The binder covers a surface of a cupin domain-containing protein from Methanolobus where strands near the start of the chain lie beside a helical stretch at its end. The strands present acidic side chains, while the helical stretch mixes charged, polar and hydrophobic ones.

Target sequence: MKALKNDLPKTMESKELITREAEWGDMHVGYETYKQDSEWEPLHKGLPDDLCQCPHWGYLLKGRMKVKYKDHEETVNAGEAYYMEPGHVPFMEAGTELVEFSPMKEYKETMEVINRNFDLIQAKK

Starting design, a 71-residue minibinder: QTVEEALAELPFSMRLRMEMMLRILKKAEAGEATEEEEAVLRNFMETHREQVKEKFPDVFAAYEEWARRKQ

Predicted structure:
């Protein structure tokens, strides 16, 4: 099974980010387009060490991503495939586009915390 | 339509958020939700009021009854 970016249903669109997603077997597939610098780090509060434990495998189509680990940082540039190890927080620069694959179970566990933090921030506005 | 069937029709990100709201609502009905959980529930249900009311009418009715009692 396969898809072009636009074959995947758009699941979120804002001034900051467009996401398109699919569930392929036990994997989450995400196409992400960053229109502004990402704001992921504050949303990790409450995860182990405030870091995402879900591993990701992906490919950076455009732009640049910085991945912060507990004791080091890694930069991924356009044209590079990546393995994002457990214990990370990503930062994507505006203009970044990527496809990413994640095991569904760990992805849901992380996204429950991420979504709760996002919704709490929205509720305080 | 069952809650499970209505959930399956949602885009993945909204389905995940709605599943969280169902868990929070159950806690809230039992008097076990934190103040933060209650705020999240209210914000979500009011932000998506028409969609939730149409796709999850029994869930929305339970939310409104809970919200009424908390006033």
């Amino acid at each position: 099974m396969k898809a072009l970016k636009n074959d995947l249903p758009k699941t979120m669109e804002s001034k900051e980010l467009i996401t398109r997603e699919a569930e392929w077997g036990d994997m989450h597939v995400g196409y992400e387009t960053y229109k502004q610098d990402s704001e992921w780090e504050p949303l990790h509060k409450g995860l182990p060490d405030d870091l995402c434990q879900c591993p990701h495998w992906g490919y950076l189509l455009k732009g640049r991503m910085k991945v912060k680990y507990k004791d080091h940082e890694e930069t991924v540039n356009a044209g590079e495939a990546y393995y994002m190890e457990p214990g990370h927080v990503p930062f994507m620069e505006a203009g970044t586009e990527l496809v990413e694959f994640s095991p569904m179970k760990e992805y849901k566990e992380t996204m429950e915390v991420i979504n709760r933090n996002f919704d709490l921030i929205q509720a305080k506005k | 339509q069952t809650v499970e069937e209505a959930l399956a029709e949602l885009p993945f990100s909204m389905r995940l958020r709605m599943e969280m709201m169902l868990r929070i609502l159950k806690k809230a009905e039992a008097g076990e939700a934190t103040e933060e959980e209650e705020a999240v529930l209210r914000n979500f249900m009011e932000t998506h009021r028409e969609q939730v009311k149409e796709k999850f009418p029994d869930v929305f009715a339970a939310y409104e009854e809970w919200a009424r009692r908390k006033q």

The binder's second helix reaches from target E21 and E23 on the strands to the helical residues between M104 and D119. Its third helix lies against target D119, L120 and A123. All structures and binding effects here are model predictions, and experiments might show something different.

## Trial 1: L16Q

Binder L16, in the second helix, rests against target K108 and M111. In a word, the predicted effect of L16Q is neutral. The glutamine hydrogen-bonds to the backbone of target K108 and touches E112, while binder F12 loses contact with target E21 and H28. Gains and losses may cancel, and the starting design remains the current lead.

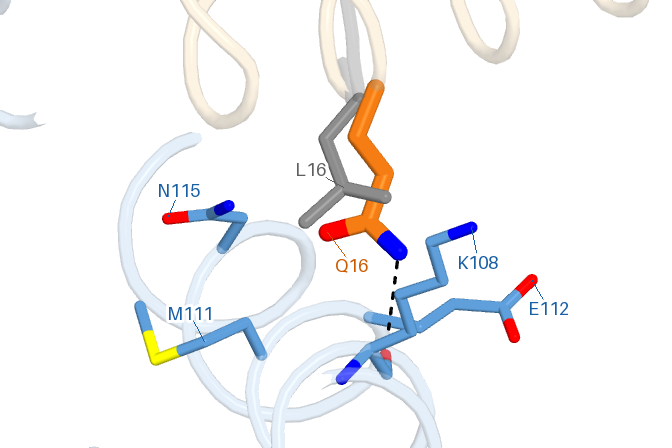
Close-up of L16Q, with the old side chain gray, the new one orange, and target K108, M111, E112 and N115 blue. The close-ups each come from a single predicted structure, whose polar contacts are dashed; the text follows the consensus of the predictions, so the two can differ.

## Trial 2: F12I

Binder F12, in the same helix, sits between target E21, E23 and H28 on the strands and the helical M104, Y107 and K108. Following F12I, the modelled complex is about equally stable. Isoleucine keeps the strand contacts and adds target A22 but loses the helical ones, suggesting that hydrophobic packing against the strands suffices. F12 stays.

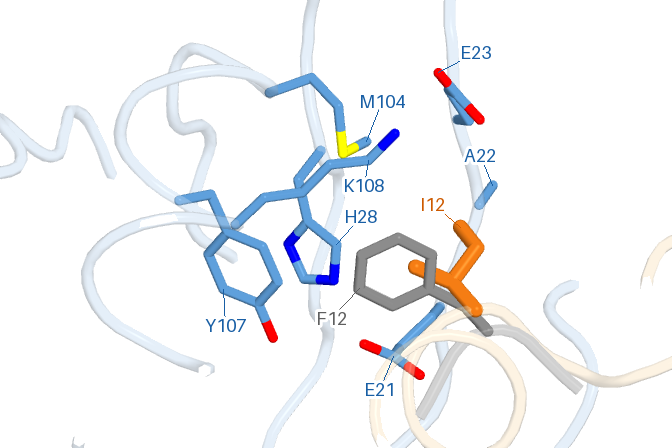
F12I among target E21, A22, E23, H28, M104, Y107 and K108.

## Trial 3: A39N

Binder A39, in the third helix, only grazes target A123. With A39N in place, the binder is predicted to match the current lead. Asparagine makes the same marginal contact, probably too peripheral to matter, and is not adopted.

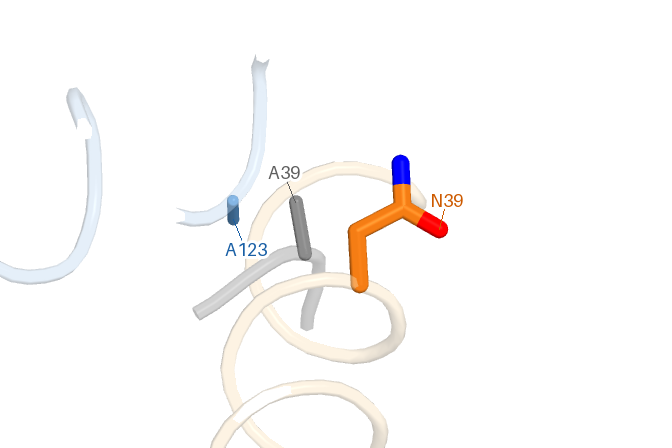
A39N beside target A123.

## Trial 4: P11S

Binder P11, in the loop before the second helix, leans on target T11. The computed verdict on P11S is worse. Serine still touches that threonine, so the contacts do not explain the loss. Proline's rigid ring may help hold the loop in shape.

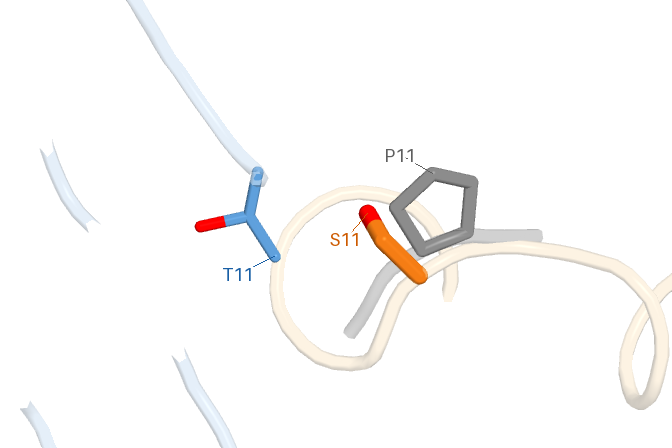
P11S beside target T11.

## Trial 5: R17K

Binder R17, in the second helix, lies against target N115 and forms a salt bridge with D119. After R17K, the complex is predicted to be less stable. Lysine keeps both interactions, leaving the cause unclear, though arginine's broader charged group may pair better with the aspartate.

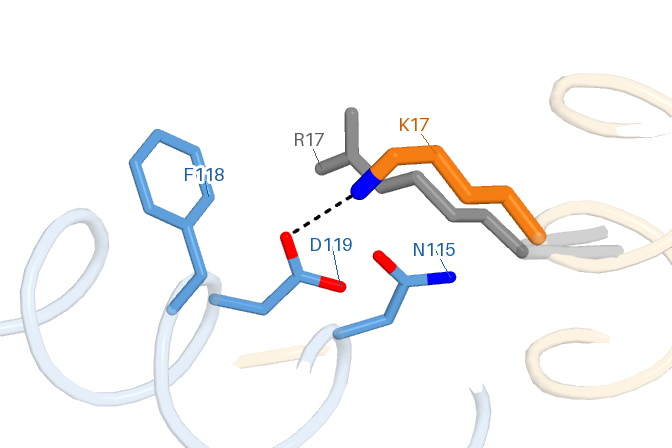
R17K with target N115, F118 and D119.

## Trial 6: M20R

One turn along, binder M20 contacts target N115 and R116. Carrying M20R, the binder is expected to underperform the current lead. No reliable bound arrangement emerges, so new contacts cannot be read. A positive charge beside target R116 is a plausible cause.

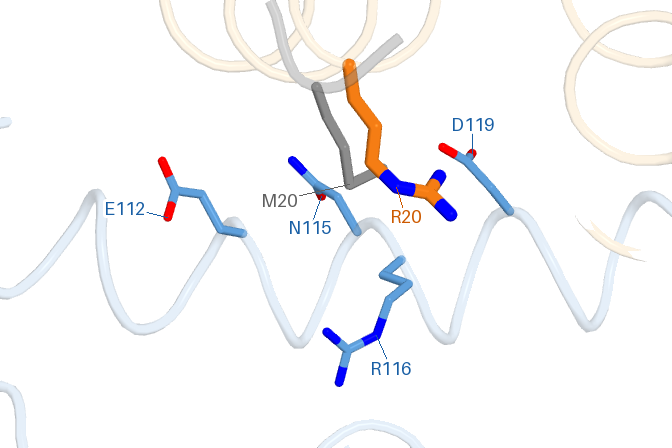
M20R with target E112, N115, R116 and D119.

## Trial 7: R15Y

Binder R15, in the second helix, forms a salt bridge with target E23. In short, R15Y is predicted to be far worse. The binder's placement becomes uncertain, perhaps because tyrosine cannot supply the charge that pairs with the glutamate.

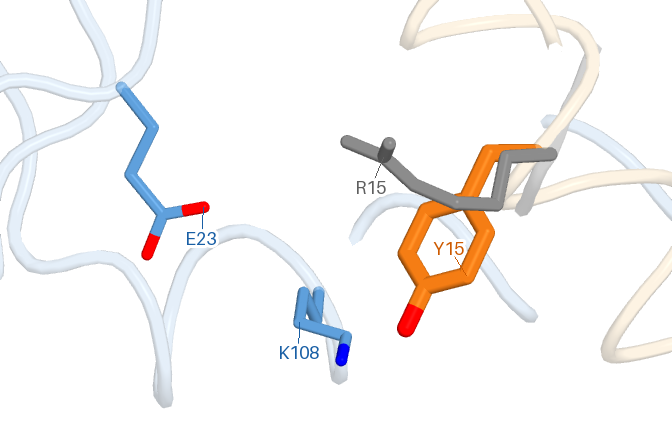
R15Y with target E23 and K108.

## Trial 8: E36Y

Binder E36, in the third helix, touches target L120. Following E36Y, the modelled complex is less stable. Tyrosine reaches target L120 and K124, and binder E19 gains a salt bridge with target K108, so the contacts offer no explanation. Losing a negative charge near target K124 might outweigh the added packing.

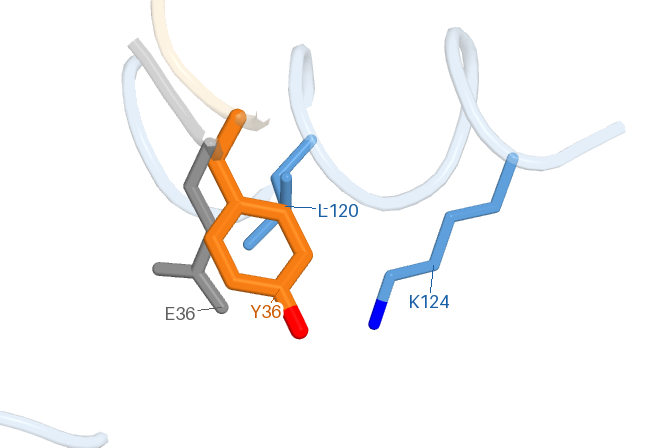
E36Y beside target L120 and K124.

## Trial 9: A39I

A39I puts a larger hydrophobic side chain where the binder's alanine brushes target A123. The resulting binder is computed to be about level with the current lead. Isoleucine meets target L120, and binder S13 trades its hydrogen bond with target E21 for one with the T11 backbone. Position 39 seems tolerant, and alanine stays.

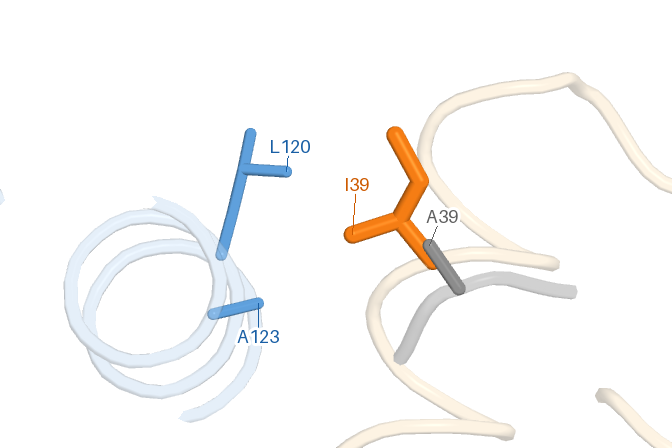
A39I beside target L120 and A123.

## Trial 10: F12Y

F12Y adds a hydroxyl to the binder ring lodged between the target's strands and helical stretch. The prediction, put briefly, is far worse. The binder has no dependable position on the target. Since isoleucine is tolerated here, the site probably lacks either room or a hydrogen-bond partner for the hydroxyl.

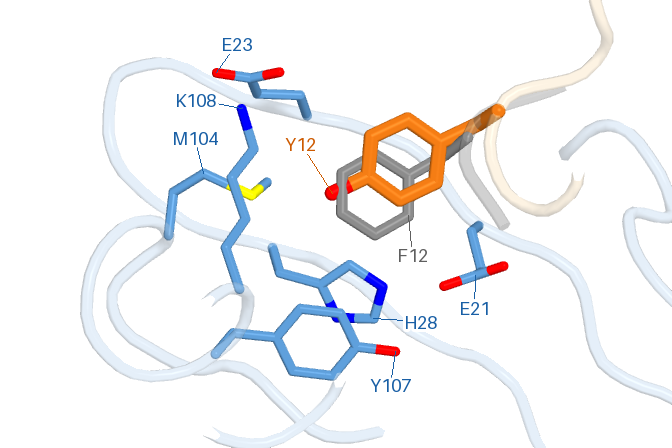
F12Y among target E21, E23, H28, M104, Y107 and K108.

## Trial 11: S13D

Binder S13, early in the second helix, hydrogen-bonds to target E21. With S13D, the predicted stability of the complex falls. Aspartate only skims target T11, E21 and N115, and binder F12 loses contact with target E23. Repulsion from target E21 likely replaces the hydrogen bond.

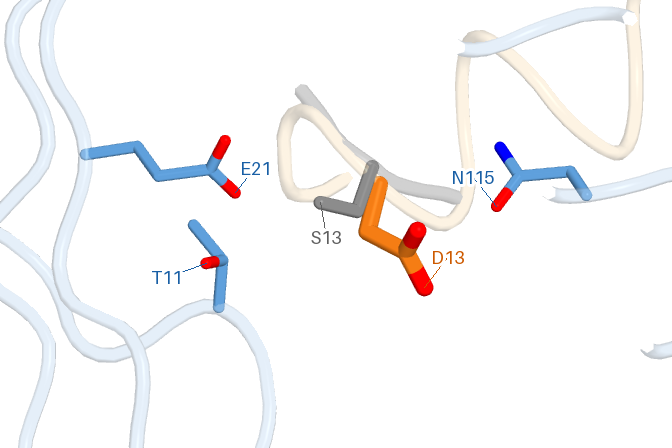
S13D with target T11, E21 and N115.

## Trial 12: F12D

F12D places a small acid where the binder's phenylalanine contacts target E21, E23 and their neighbors. This binder is predicted to fall far short of the current lead, and its bound position is unresolved. The substitution probably both removes hydrophobic packing and brings like charges together.

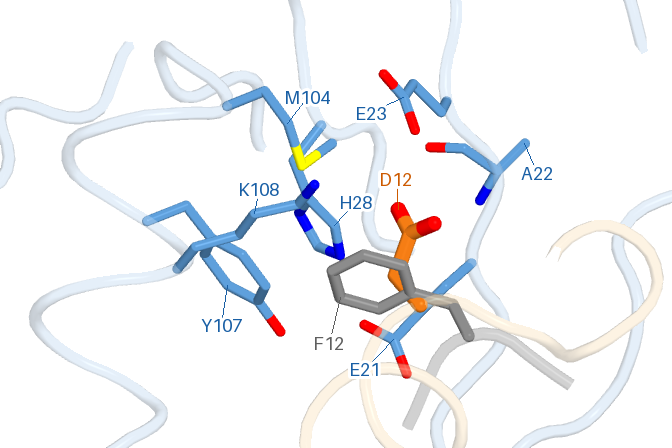
F12D among target E21, E23, H28, M104, Y107 and K108.

## Trial 13: N43W

Binder N43, in the third helix, contacts only target A123. In a word, the prediction for N43W is better. Tryptophan spreads across target D119, Q122 and A123, and its broad ring likely buries more of the helix surface. This design becomes the current lead.

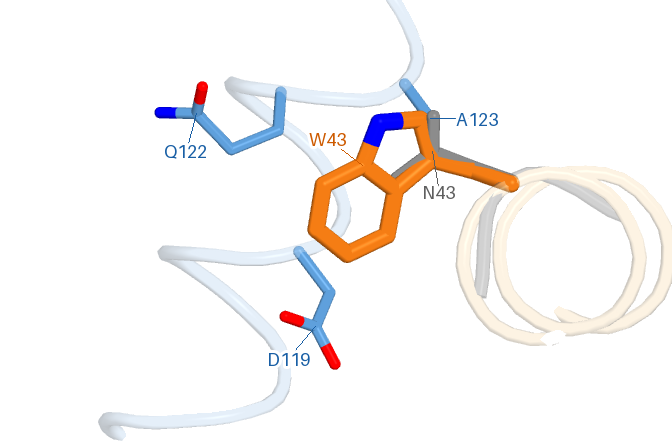
N43W with target D119, Q122 and A123.

## Trial 14: W43V

W43V shrinks the binder side chain that now spans target D119, Q122 and A123. Following it, the modelled complex is less stable. Valine retains target Q122 and A123 but misses D119, suggesting that reach matters beyond hydrophobicity alone. W43 is kept.

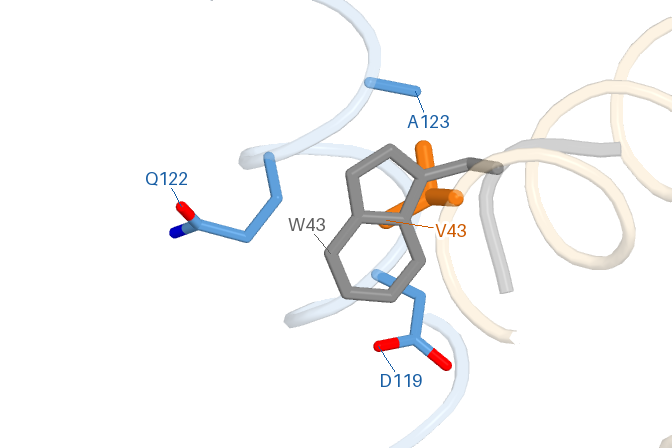
W43V with target D119, Q122 and A123.

## Trial 15: L16E

Binder L16 still rests on target K108 and M111. With L16E in place, the binder is expected to underperform the current lead by a wide margin. The new carboxylate sits close to target E112, and repulsion likely outweighs any attraction to K108.

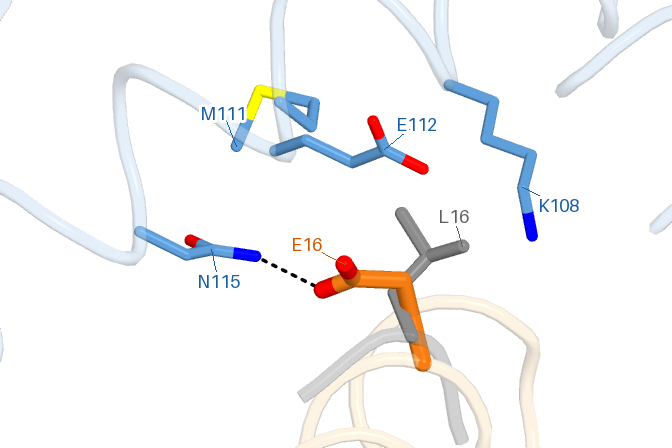
L16E with target K108, M111, E112 and N115.

## Trial 16: S13N

In the current lead, binder S13 hydrogen-bonds to target E21 through both backbone and side chain. The computed verdict on S13N is better. Asparagine keeps those bonds and adds others to target Y107 and N115. Its neutral amide appears to link strand and helix without the repulsion that the similarly sized aspartate would meet. N13 joins W43 in the current lead.

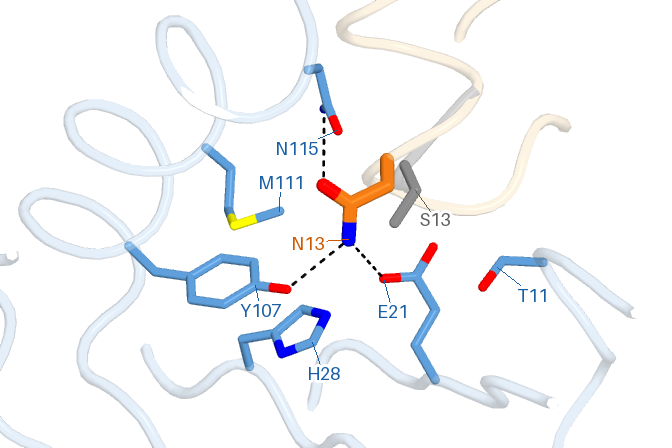
S13N with target T11, E21, H28, Y107, M111 and N115.

## Trial 17: R15H

Binder R15 remains paired with target E23. After R15H, the complex is predicted to be far less stable. Histidine finds no lasting contact, and the binder's P11 and F12 lose interactions with the target's strands, although binder R23 regains a salt bridge with target E112. Together with R15Y, this suggests that the long, positive side chain anchors this end of the helix.

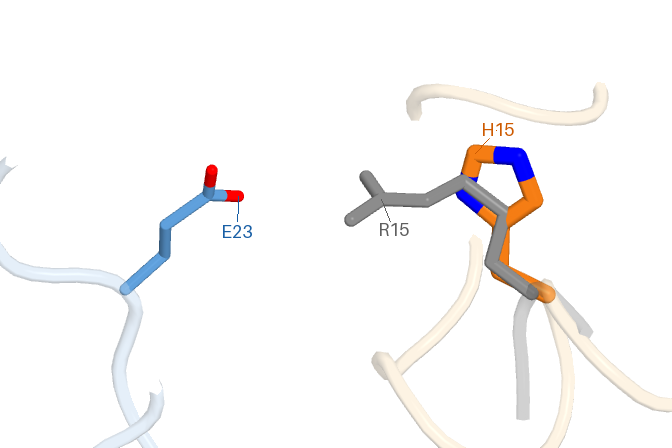
R15H beside target E23.

## Trial 18: L16Q

With N13 and W43 present, binder L16 touches target K108, M111 and E112. With L16Q added, the binder is predicted to outperform the current lead. Glutamine hydrogen-bonds to target N115 and the backbone of K108 and E112, while lying against M111 and E112. Binder R17, M20 and R23 gain contacts with target F118, N115 and E112, respectively.

The same substitution is neutral in the starting design, so context matters. Binder N13 also bonds to target N115 and may organize a shared network, though no trial separates its influence from that of W43. Q16 is kept.

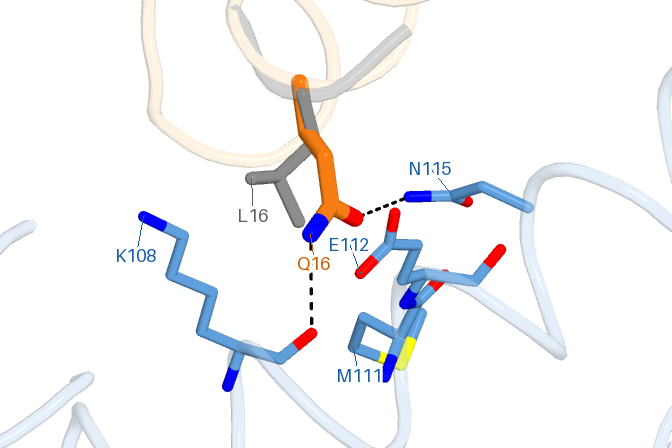
L16Q with target K108, M111, E112 and N115.

## What the target favors

The best design carries S13N, L16Q and N43W. It is predicted to bind far better than the starting design, and its interface is modelled with confidence.

Final sequence: QTVEEALAELPFNMRQRMEMMLRILKKAEAGEATEEEEAVLRWFMETHREQVKEKFPDVFAAYEEWARRKQ

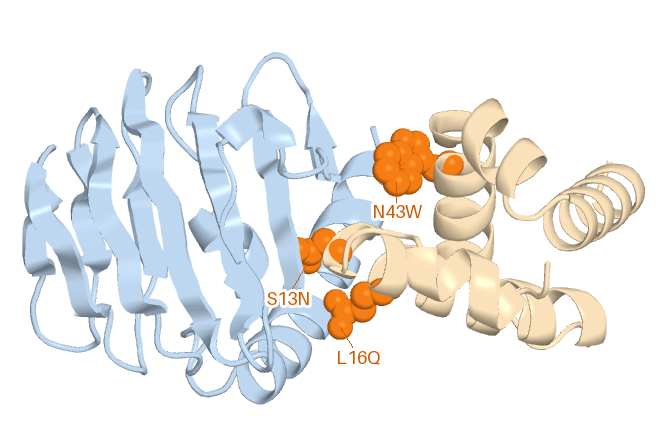
The whole final complex, with the target pale blue, the binder pale orange, and side chains that differ from the start as orange spheres.

Against the target's strands, the predictions favor proline at binder position 11, a nonpolar phenylalanine or isoleucine at 12, and arginine at 15 to pair with target E23. They favor neutral amides at 13 and 16, which together hydrogen-bond from target E21 across to Y107, N115 and the helix backbone. Farther along the target's helical stretch, they prefer binder arginine to lysine at 17, methionine to arginine at 20, glutamate to tyrosine at 36, and a broad tryptophan at 43. Position 39 appears permissive.

The predictions argue against acids at binder positions 12, 13 and 16, all near target glutamates, and against tyrosine at 12. The largest predicted losses come from adding polarity at 12, replacing the arginine at 15, and placing a negative charge at 16.